Designing a minibinder against a Microthrixaceae acyl-ACP thioesterase hotdog domain protein

Target sequence: MPSFRVDRFDSLRRVQDAPLGQSDRPTVTLRVPPAGCEPDRRARLDTIVRLCDVALWDLDVPMEPAPGAVWVVRRTVLEVQRWPVAAETLSVSTWASAAGRVWAERRIDLTGQCGAGVRLATLWASVDPISGRPTRLSGLPGVADPRRRVPIGLTHLEPPDGSTSHLWPIRRSDIDVLNHVNNSVIWTAWEDTECGAVASVGAGGRFETEYRSQLFHGPCELTRSPDGTQVWLGVPGERPAVSVRSV

Starting binder sequence: MTDSEYYKLQRKKNRPHELKVYEEFKELGANVDMLQLFPSEEYFENYDEFNELLLKIDEEDDD

Predicted starting complex, target first:
Amino acid sequence: MPSFRVDRFDSLRRVQDAPLGQSDRPTVTLRVPPAGCEPDRRARLDTIVRLCDVALWDLDVPMEPAPGAVWVVRRTVLEVQRWPVAAETLSVSTWASAAGRVWAERRIDLTGQCGAGVRLATLWASVDPISGRPTRLSGLPGVADPRRRVPIGLTHLEPPDGSTSHLWPIRRSDIDVLNHVNNSVIWTAWEDTECGAVASVGAGGRFETEYRSQLFHGPCELTRSPDGTQVWLGVPGERPAVSVRSV
Amino acid sequence: MTDSEYYKLQRKKNRPHELKVYEEFKELGANVDMLQLFPSEEYFENYDEFNELLLKIDEEDDD
Repeated sequence: MPSFRVDRFDSLRRVQDAPLGQSDRPTVTLRVPPAGCEPDRRARLDTIVRLCDVALWDLDVPMEPAPGAVWVVRRTVLEVQRWPVAAETLSVSTWASAAGRVWAERRIDLTGQCGAGVRLATLWASVDPISGRPTRLSGLPGVADPRRRVPIGLTHLEPPDGSTSHLWPIRRSDIDVLNHVNNSVIWTAWEDTECGAVASVGAGGRFETEYRSQLFHGPCELTRSPDGTQVWLGVPGERPAVSVRSV
Repeated sequence: MTDSEYYKLQRKKNRPHELKVYEEFKELGANVDMLQLFPSEEYFENYDEFNELLLKIDEEDDD
């Protein structure tokens, strides 16, 4: 089969979003915890993602997959227009933004009293939890733009020649209630590299994670591309389980 | 055992726990629709084929 249709978000095809801060949607108010921030007060990306997760649970805006199916996470795109800072009060909203036959996109907008602006788009696939096969949605009520299409294929490259690897122990605190590494931990790994730790204050950034498999408490390697724009987590002998790139 | 063999065993072992937690949260009335599940072992071993299958199904009938 040709793979020419396997793409990430294509900016030439992106549907125009409403400006940040415009919303009739319910919001939750959160404060940026100092413990999740760099010494210069900027919130870490893993903190931002964990705050968004709290909002998802509090807002109770469900997306139901096919009957008997479950959602599996495939990709998150995170765009920072202005970094949240310690103690900033944030307003967070979420909605089901688009869906196809076997996938849905959830959006999250985050704004703050000190000027924070963050957008997330998370791509989910509907699957049979036993067979792992895609399962057609029977409909997804409340989708904001039923005609919106996004690329649904994952296109991770293997680490290129010149990449470096080192042991990056998974801690027990990285494990969540599902007994695997929480999705936020790839952002922790990203920020544990020199390039990730120096994200610019006041400058925008765009980051993309891809999730292929689980990580567990135990051995793990962090692999970094030579140009510092991509990080992979995994173990020798397999393709990387999760990666993040600056786009 | 190799790290890869360990991970393959953990993926198989863990799936029933993930589904049990999912059902327990539903019984508590918690919103579980967006629990962050990962693909099954079959998906990971056949990733390229799975990816192409998603694309094929999504394209088959737009009307």

The target was an acyl-ACP thioesterase N-terminal hotdog domain-containing protein from Microthrixaceae. The 63-residue binder laid its first helix along target loops around Leu178 and Phe216, and its central loop beside the target strand from Val70 to Val73. Its second helix sat near target Ser213, and its third crossed target Arg74, Val102 and Pro134. All structures and outcomes here were computed, and none was confirmed by experiment.

Each variant was made from the best design so far, called the parent. Mutated residues always belong to the binder, and their contact partners to the target.

The first variant combined D33S, F44Q and N51Y. Loop residue Asp33 had grazed target Met63 and Trp71, Phe44 had rested on Arg212 and Ser213, and Asn51 had hydrogen-bonded to Arg74 and the Leu154 backbone. The predicted interaction kept the strength of the parent, which stayed. Gln44 bonded to the target's Gln214 backbone and Tyr51 still bonded to Arg74, suggesting an even exchange of contacts.

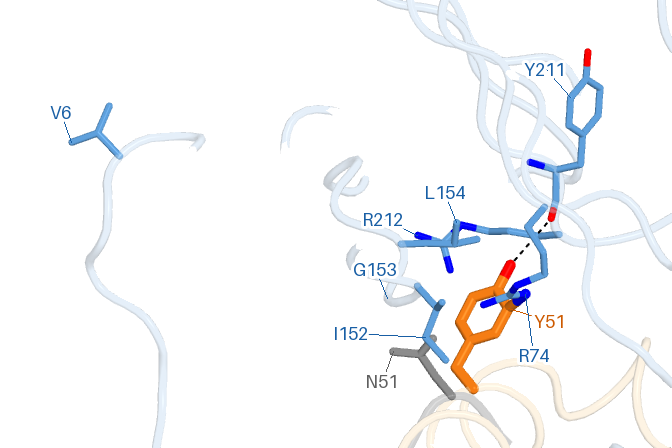
N51Y beside target Arg74 and Leu154, with the old side chain gray, the new one orange and target residues blue. Only one of the repeated predictions is pictured each time, with dashes for its possible hydrogen bonds; a bond that most other predictions lack is treated as absent in the text.

Y7L, Q10M and E18G altered the first helix. Tyr7 and Gln10 had lain against target Phe216, and Glu18 had hydrogen-bonded to His180 and Gln214. With these in the sequence, predicted affinity was essentially unchanged. Leu7 and Met10 still covered Phe216, while the hydrogen bonds of Tyr7 and Glu18 disappeared, so those bonds may have added little.

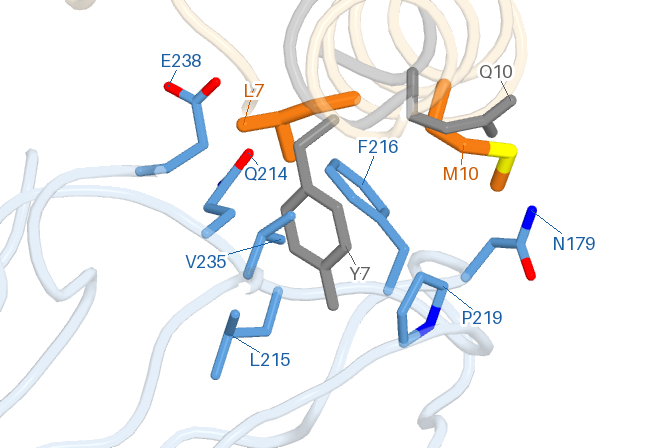
Y7L and Q10M with target Phe216, Pro219 and Val235.

H17Y and I57V replaced a histidine bonded to the target's Val177 backbone and a third-helix isoleucine touching Val102, Pro134 and Arg136. The binder was expected to grip about as tightly as the parent. Both new residues kept those partners, which probably explains the tolerance.

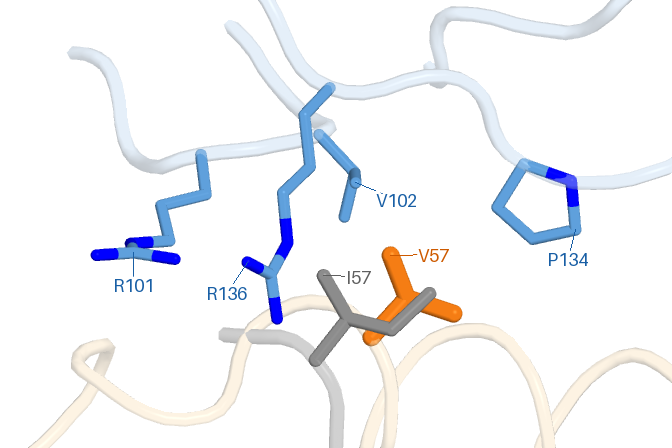
I57V with target Val102, Pro134 and Arg136.

D33S returned alongside L37H in the central loop. Asp33 had made only glancing contact, whereas Leu37 had touched target Val70 and Leu178 and paired its backbone with Val73. The modelled interaction stayed about as strong as the parent's. His37 traded those contacts for Val72 and Ser33 settled against Trp71, perhaps offsetting the loss.

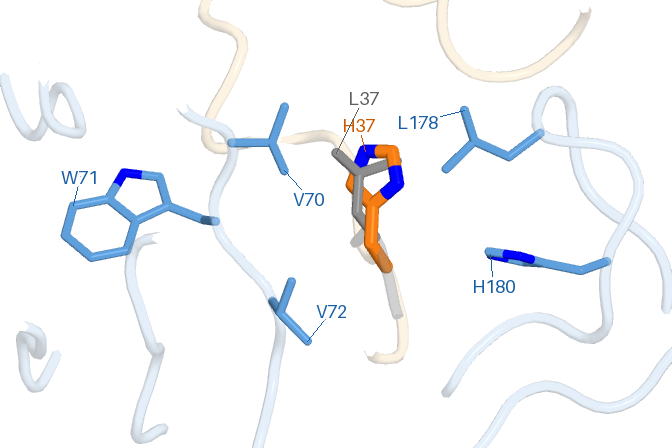
L37H with target Val70, Val72 and Leu178.

M34L, F38Y and E45Y came next. Met34 and Glu45 had lacked steady partners, while loop residue Phe38 had sat among target His180, Tyr211, Ser213 and Gln214. Predicted affinity was higher, and this variant became the parent. Leu34 met target Leu56 and Trp57, Tyr38 kept the ring's contacts and added a hydrogen bond to Asn183, and Tyr45 only brushed Glu238. The hydrophobic packing and the new hydroxyl were plausible contributors, though neither was tested alone.

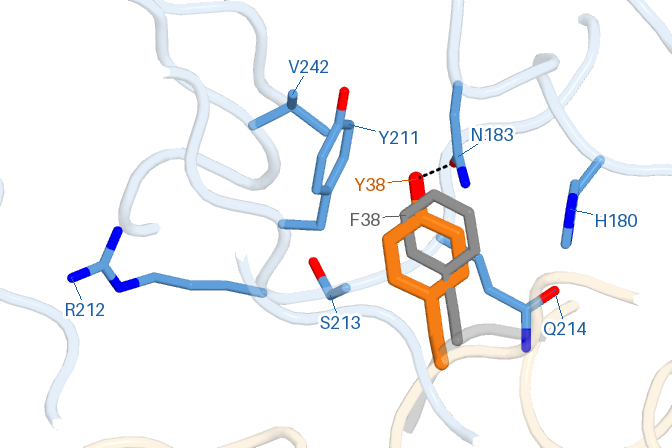
F38Y with target His180, Asn183 and Tyr211.

Y7N and L54N removed a ring lying on target Phe216 and Pro219 and a third-helix leucine nestled among Arg74, Val102, Ala125 and Pro134. The binder was predicted to hold on about as tightly as the parent. Asn7 hydrogen-bonded to target Glu238 and the Gln214 backbone, and Asn54 touched Ile152. New polar contacts may have made up for the lost packing.

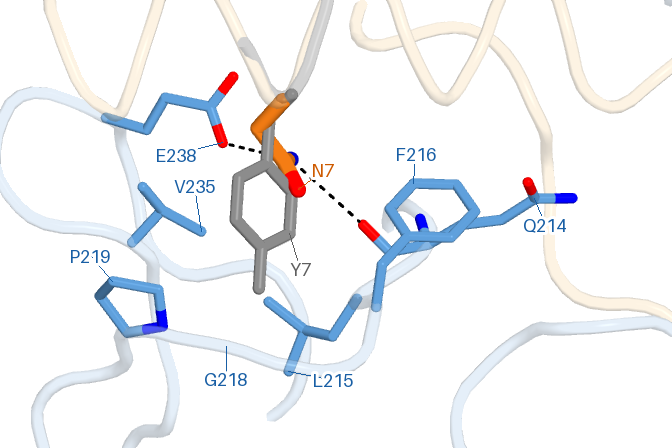
Y7N with target Gln214, Phe216 and Glu238.

L37F and N51E changed the leucine against target Val70 and Leu178 and the asparagine bonded to Arg74. The computed interaction roughly matched the parent's, so neither was kept. Phe37 preserved the backbone pairing with target Val73 and extended it to Trp71, while Glu51 formed a salt bridge with Arg74. Losses elsewhere, including binder Leu35 leaving target Trp57, may have cancelled these gains.

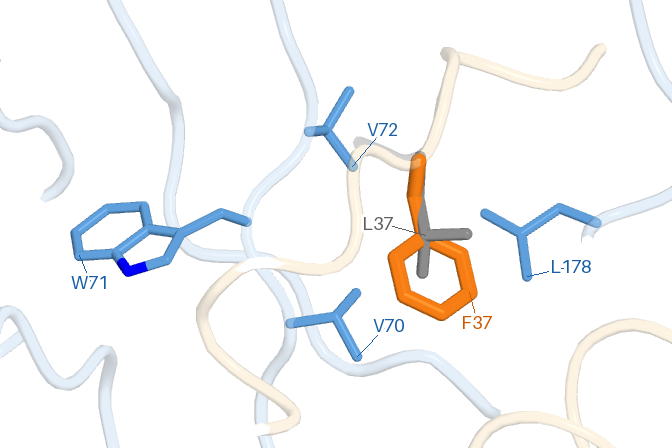
L37F with target Val70, Trp71, Val72 and Leu178.

D33E, L35K and L37M all fell in the central loop. Asp33 had touched target Pro65 and Trp71, Leu35 had touched Trp57 and Leu178, and Leu37 had paired with Val73. Once these were in, predicted affinity was lower. Glu33 gained a salt bridge with target Arg106, but Lys35 made only faint contact and Met37 shifted toward Tyr211, giving up the strand pairing. A charge in place of a packed leucine may have unseated the loop.

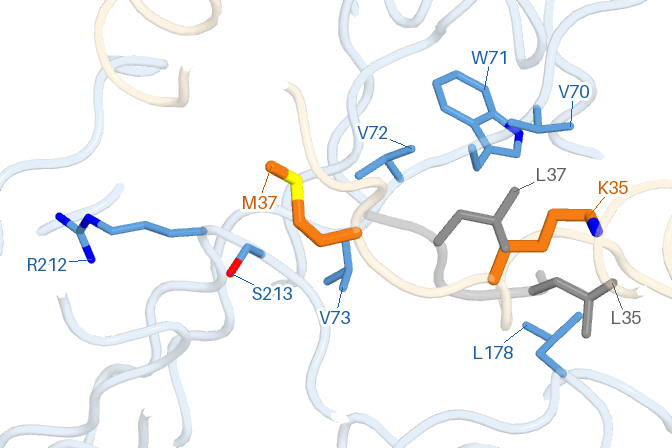
L37M and L35K near target Trp71, Val73 and Leu178, with the old binder laid onto the new pose.

F25D and D58E replaced a first-helix ring resting on target Trp57 and a third-helix aspartate bonded to Trp103 and the Arg101 backbone. The binder was expected to grip more loosely than the parent. Glu58 kept its partners and added others, whereas Asp25 had no stable contact. The lost aromatic packing seemed the likelier cause, although the mutations were not separated.

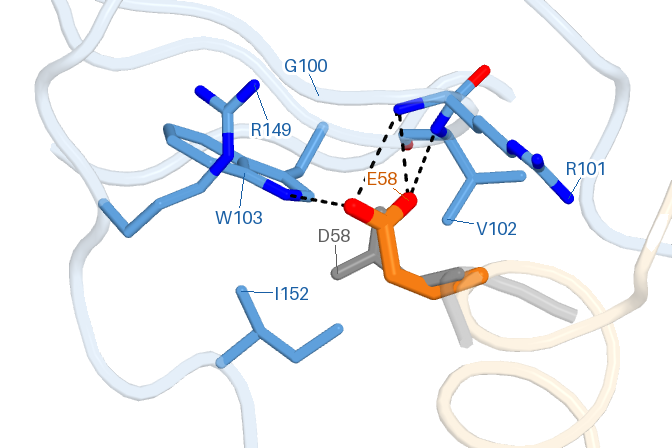
D58E with target Arg101, Val102 and Trp103.

Y22L, L54Y and D58F were tried together. Tyr22 had touched target Val70, Leu54 had sat between Val102 and Pro134, and Asp58 had bonded to Arg101 and Trp103. The predicted interaction lost a great deal of strength. Leu22 scarcely reached Val70, Tyr54 left Pro134 for Trp103 and Ile152, and Phe58 leaned on that same pair without hydrogen bonds. Neighbouring large rings may have crowded this patch while removing a polar anchor.

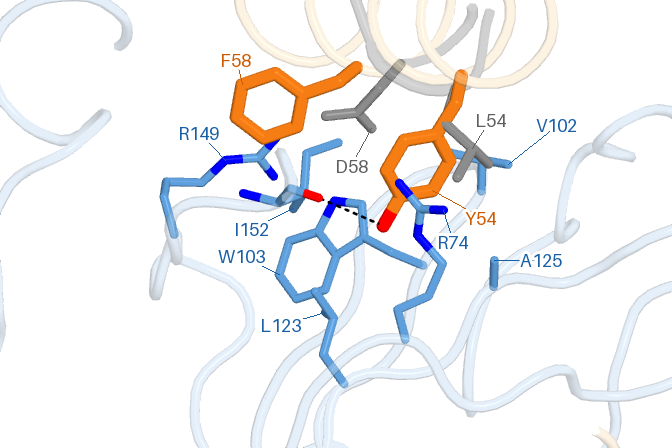
L54Y and D58F with target Val102, Trp103 and Ile152.

F44S and D62W changed a second-helix ring touching target Ser213 and a tail aspartate just within reach of Arg101. Modelled affinity rose, and the variant became the parent. Ser44 still touched Ser213, and Trp62 lay against target Arg148 and Arg149. Tryptophan's broad ring suits arginine side chains and may have helped, as may new hydrogen bonds from binder Asn31 and Asp33 to the target backbone at Val61, Met63 and Glu64.

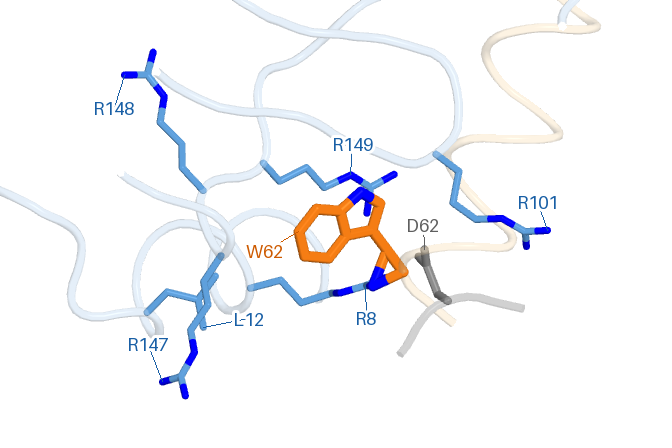
D62W with target Arg101, Arg148 and Arg149.

Y7D and F50R exchanged rings for charges. Tyr7 had covered target Phe216 and Pro219, and third-helix Phe50 had covered Val72, Val127 and Pro134. The binder was predicted to grip far more loosely. Asp7 merely skimmed target Val235, and Arg50 moved to Gly132. Since leucine and asparagine had been tolerated at position 7, losing that ring was an unlikely sole cause. Charge on either largely nonpolar patch was a better explanation.

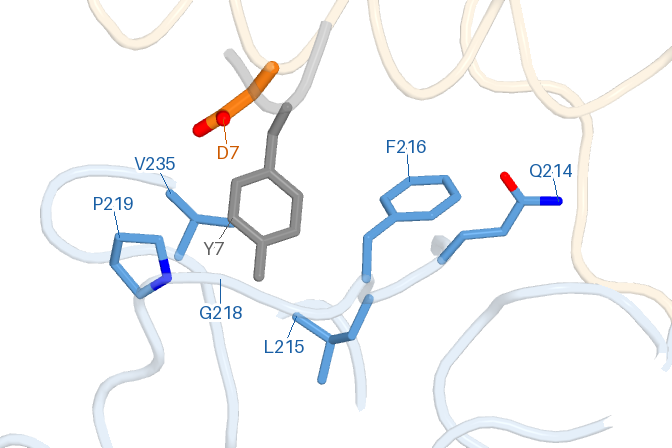
Y7D with target Phe216, Pro219 and Val235.

Y47P and I57V altered the third helix, where Tyr47 had leaned on target Arg212 and Ile57 on Val102, Pro134 and Arg136. The computed interaction was much weaker than the parent's. Pro47 still touched Arg212, but Val57 kept only Val102. I57V had been tolerated in an earlier parent, so suspicion fell on proline, which lacks a backbone amide hydrogen and may have distorted the helix.

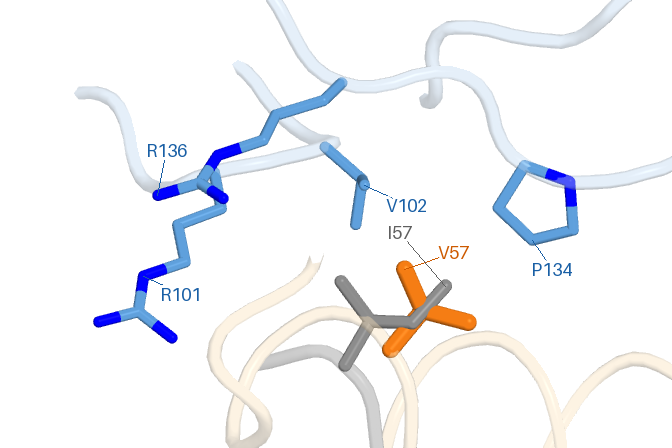
I57V with target Arg101, Val102, Pro134 and Arg136.

S44Q and N51E replaced the serine beside target Ser213 and the asparagine bonded to Arg74. With both in place, predicted affinity was higher, making this the new parent. Gln44 hydrogen-bonded to the side chain and backbone of target Gln214, while Glu51 formed a salt bridge with Arg74 and bonded to the Leu154 backbone. Longer reach and complementary charge plausibly helped. Each residue had appeared before in a variant that brought no gain, so the benefit seemed to depend on the surrounding sequence.

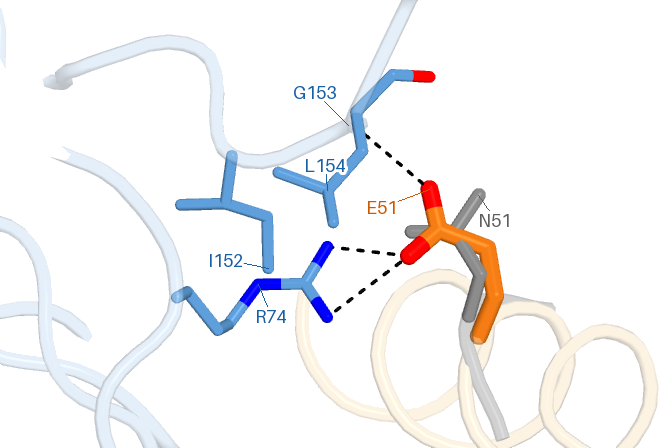
N51E with target Arg74 and Leu154.

R11K, N31S and L37K followed. First-helix Arg11 had formed a salt bridge with target Glu238 and bonded to Ser213 and Gln214, loop residue Asn31 had bonded to Asp60 and Val61, and Leu37 had paired with Val73. The expected grip was far looser than the parent's. All those bonds vanished, leaving Lys11 on Phe216, Ser31 grazing Trp57 and Lys37 on Val72. Any of the losses could have mattered, and lysine's charge did not reproduce arginine's bonding.

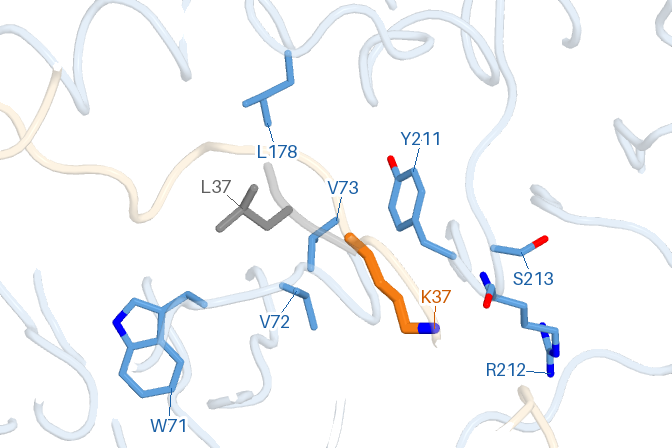
L37K with target Val72, Val73 and Leu178.

Y47P and I57V were then made in the newer parent, where Tyr47 also bonded to target Arg74 and touched Leu154, and Ile57 also reached Arg101. The modelled interaction again lost much of its strength. Pro47 retained only Arg212 and Val57 only Val102, consistent with proline disturbing how the third helix lay on the target.

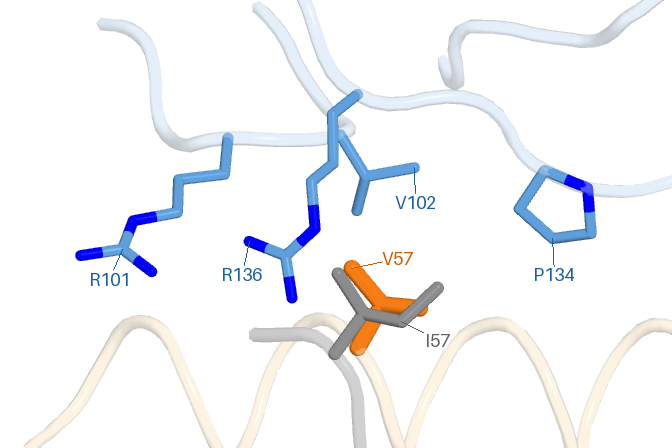
I57V among target Arg101, Val102, Pro134 and Arg136.

L19Y and N31W enlarged a first-helix leucine that had skimmed target Pro129 and the asparagine bonded to Asp60 and Val61. Predicted affinity was far lower. Tyr19 stayed peripheral, near target Ile130, while Trp31 lay against Pro62, Met63 and Trp71 without the former hydrogen bonds. Binder Asp33 also lost its hold on Met63, suggesting that bulk could not replace this loop's polar network.

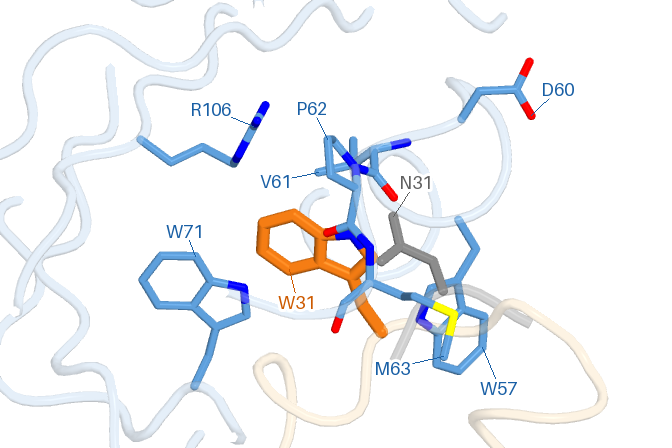
N31W with target Asp60, Val61, Pro62, Met63 and Trp71.

D3Y and Y38F changed a first-helix aspartate touching target Pro219 and the tyrosine bonded to Asn183. The binder was predicted to hold on more loosely than the parent. Tyr3 added contact with target Pro236, and Phe38 kept its packing but lost the Asn183 bond. This agreed with a useful role for the hydroxyl, although binder Asn31 also lost its bonds and D3Y could have contributed.

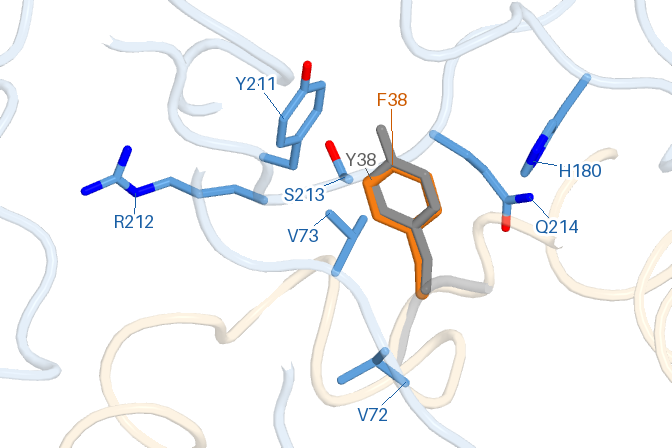
Y38F with target His180, Tyr211 and Gln214.

The best design overall came from the S44Q and N51E variant. Relative to the start it carried M34L, F38Y, F44Q, E45Y, N51E and D62W, and it was predicted to bind far better, with a confidently modelled interface.

Final binder sequence: MTDSEYYKLQRKKNRPHELKVYEEFKELGANVDLLQLYPSEEYQYNYDEFEELLLKIDEEDWD

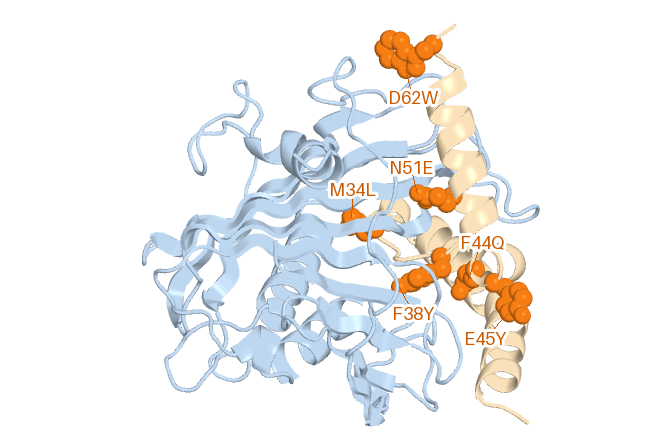
The final complex, with the target pale blue, the binder pale orange and side chains that differ from the start as orange spheres.

Against this target, the predictions favored a central binder loop that combined packing with well-placed hydrogen bonds. That meant leucines at 34 and 35, joined by Phe25, around target Trp57, a residue such as leucine or phenylalanine at 37 beside the target strand, Tyr38 reaching target Asn183, and Asn31 bonding to target Asp60 and Val61. Elsewhere they favored Arg11 opposite target Glu238, Gln44 by target Gln214, Phe50 on target Val127 and Pro134, acidic side chains at 51 and 58 facing target Arg74 and Arg149, and Trp62 against Arg149. Because mutations always came in groups, these individual preferences remained inferences.

Binder positions 7 and 54 tolerated some smaller, uncharged side chains. The predictions disfavored variants with charges at the packing positions 7, 25, 35, 37 and 50, proline at 47, large rings at both 54 and 58, or replacements that broke the hydrogen bonds of Asn31.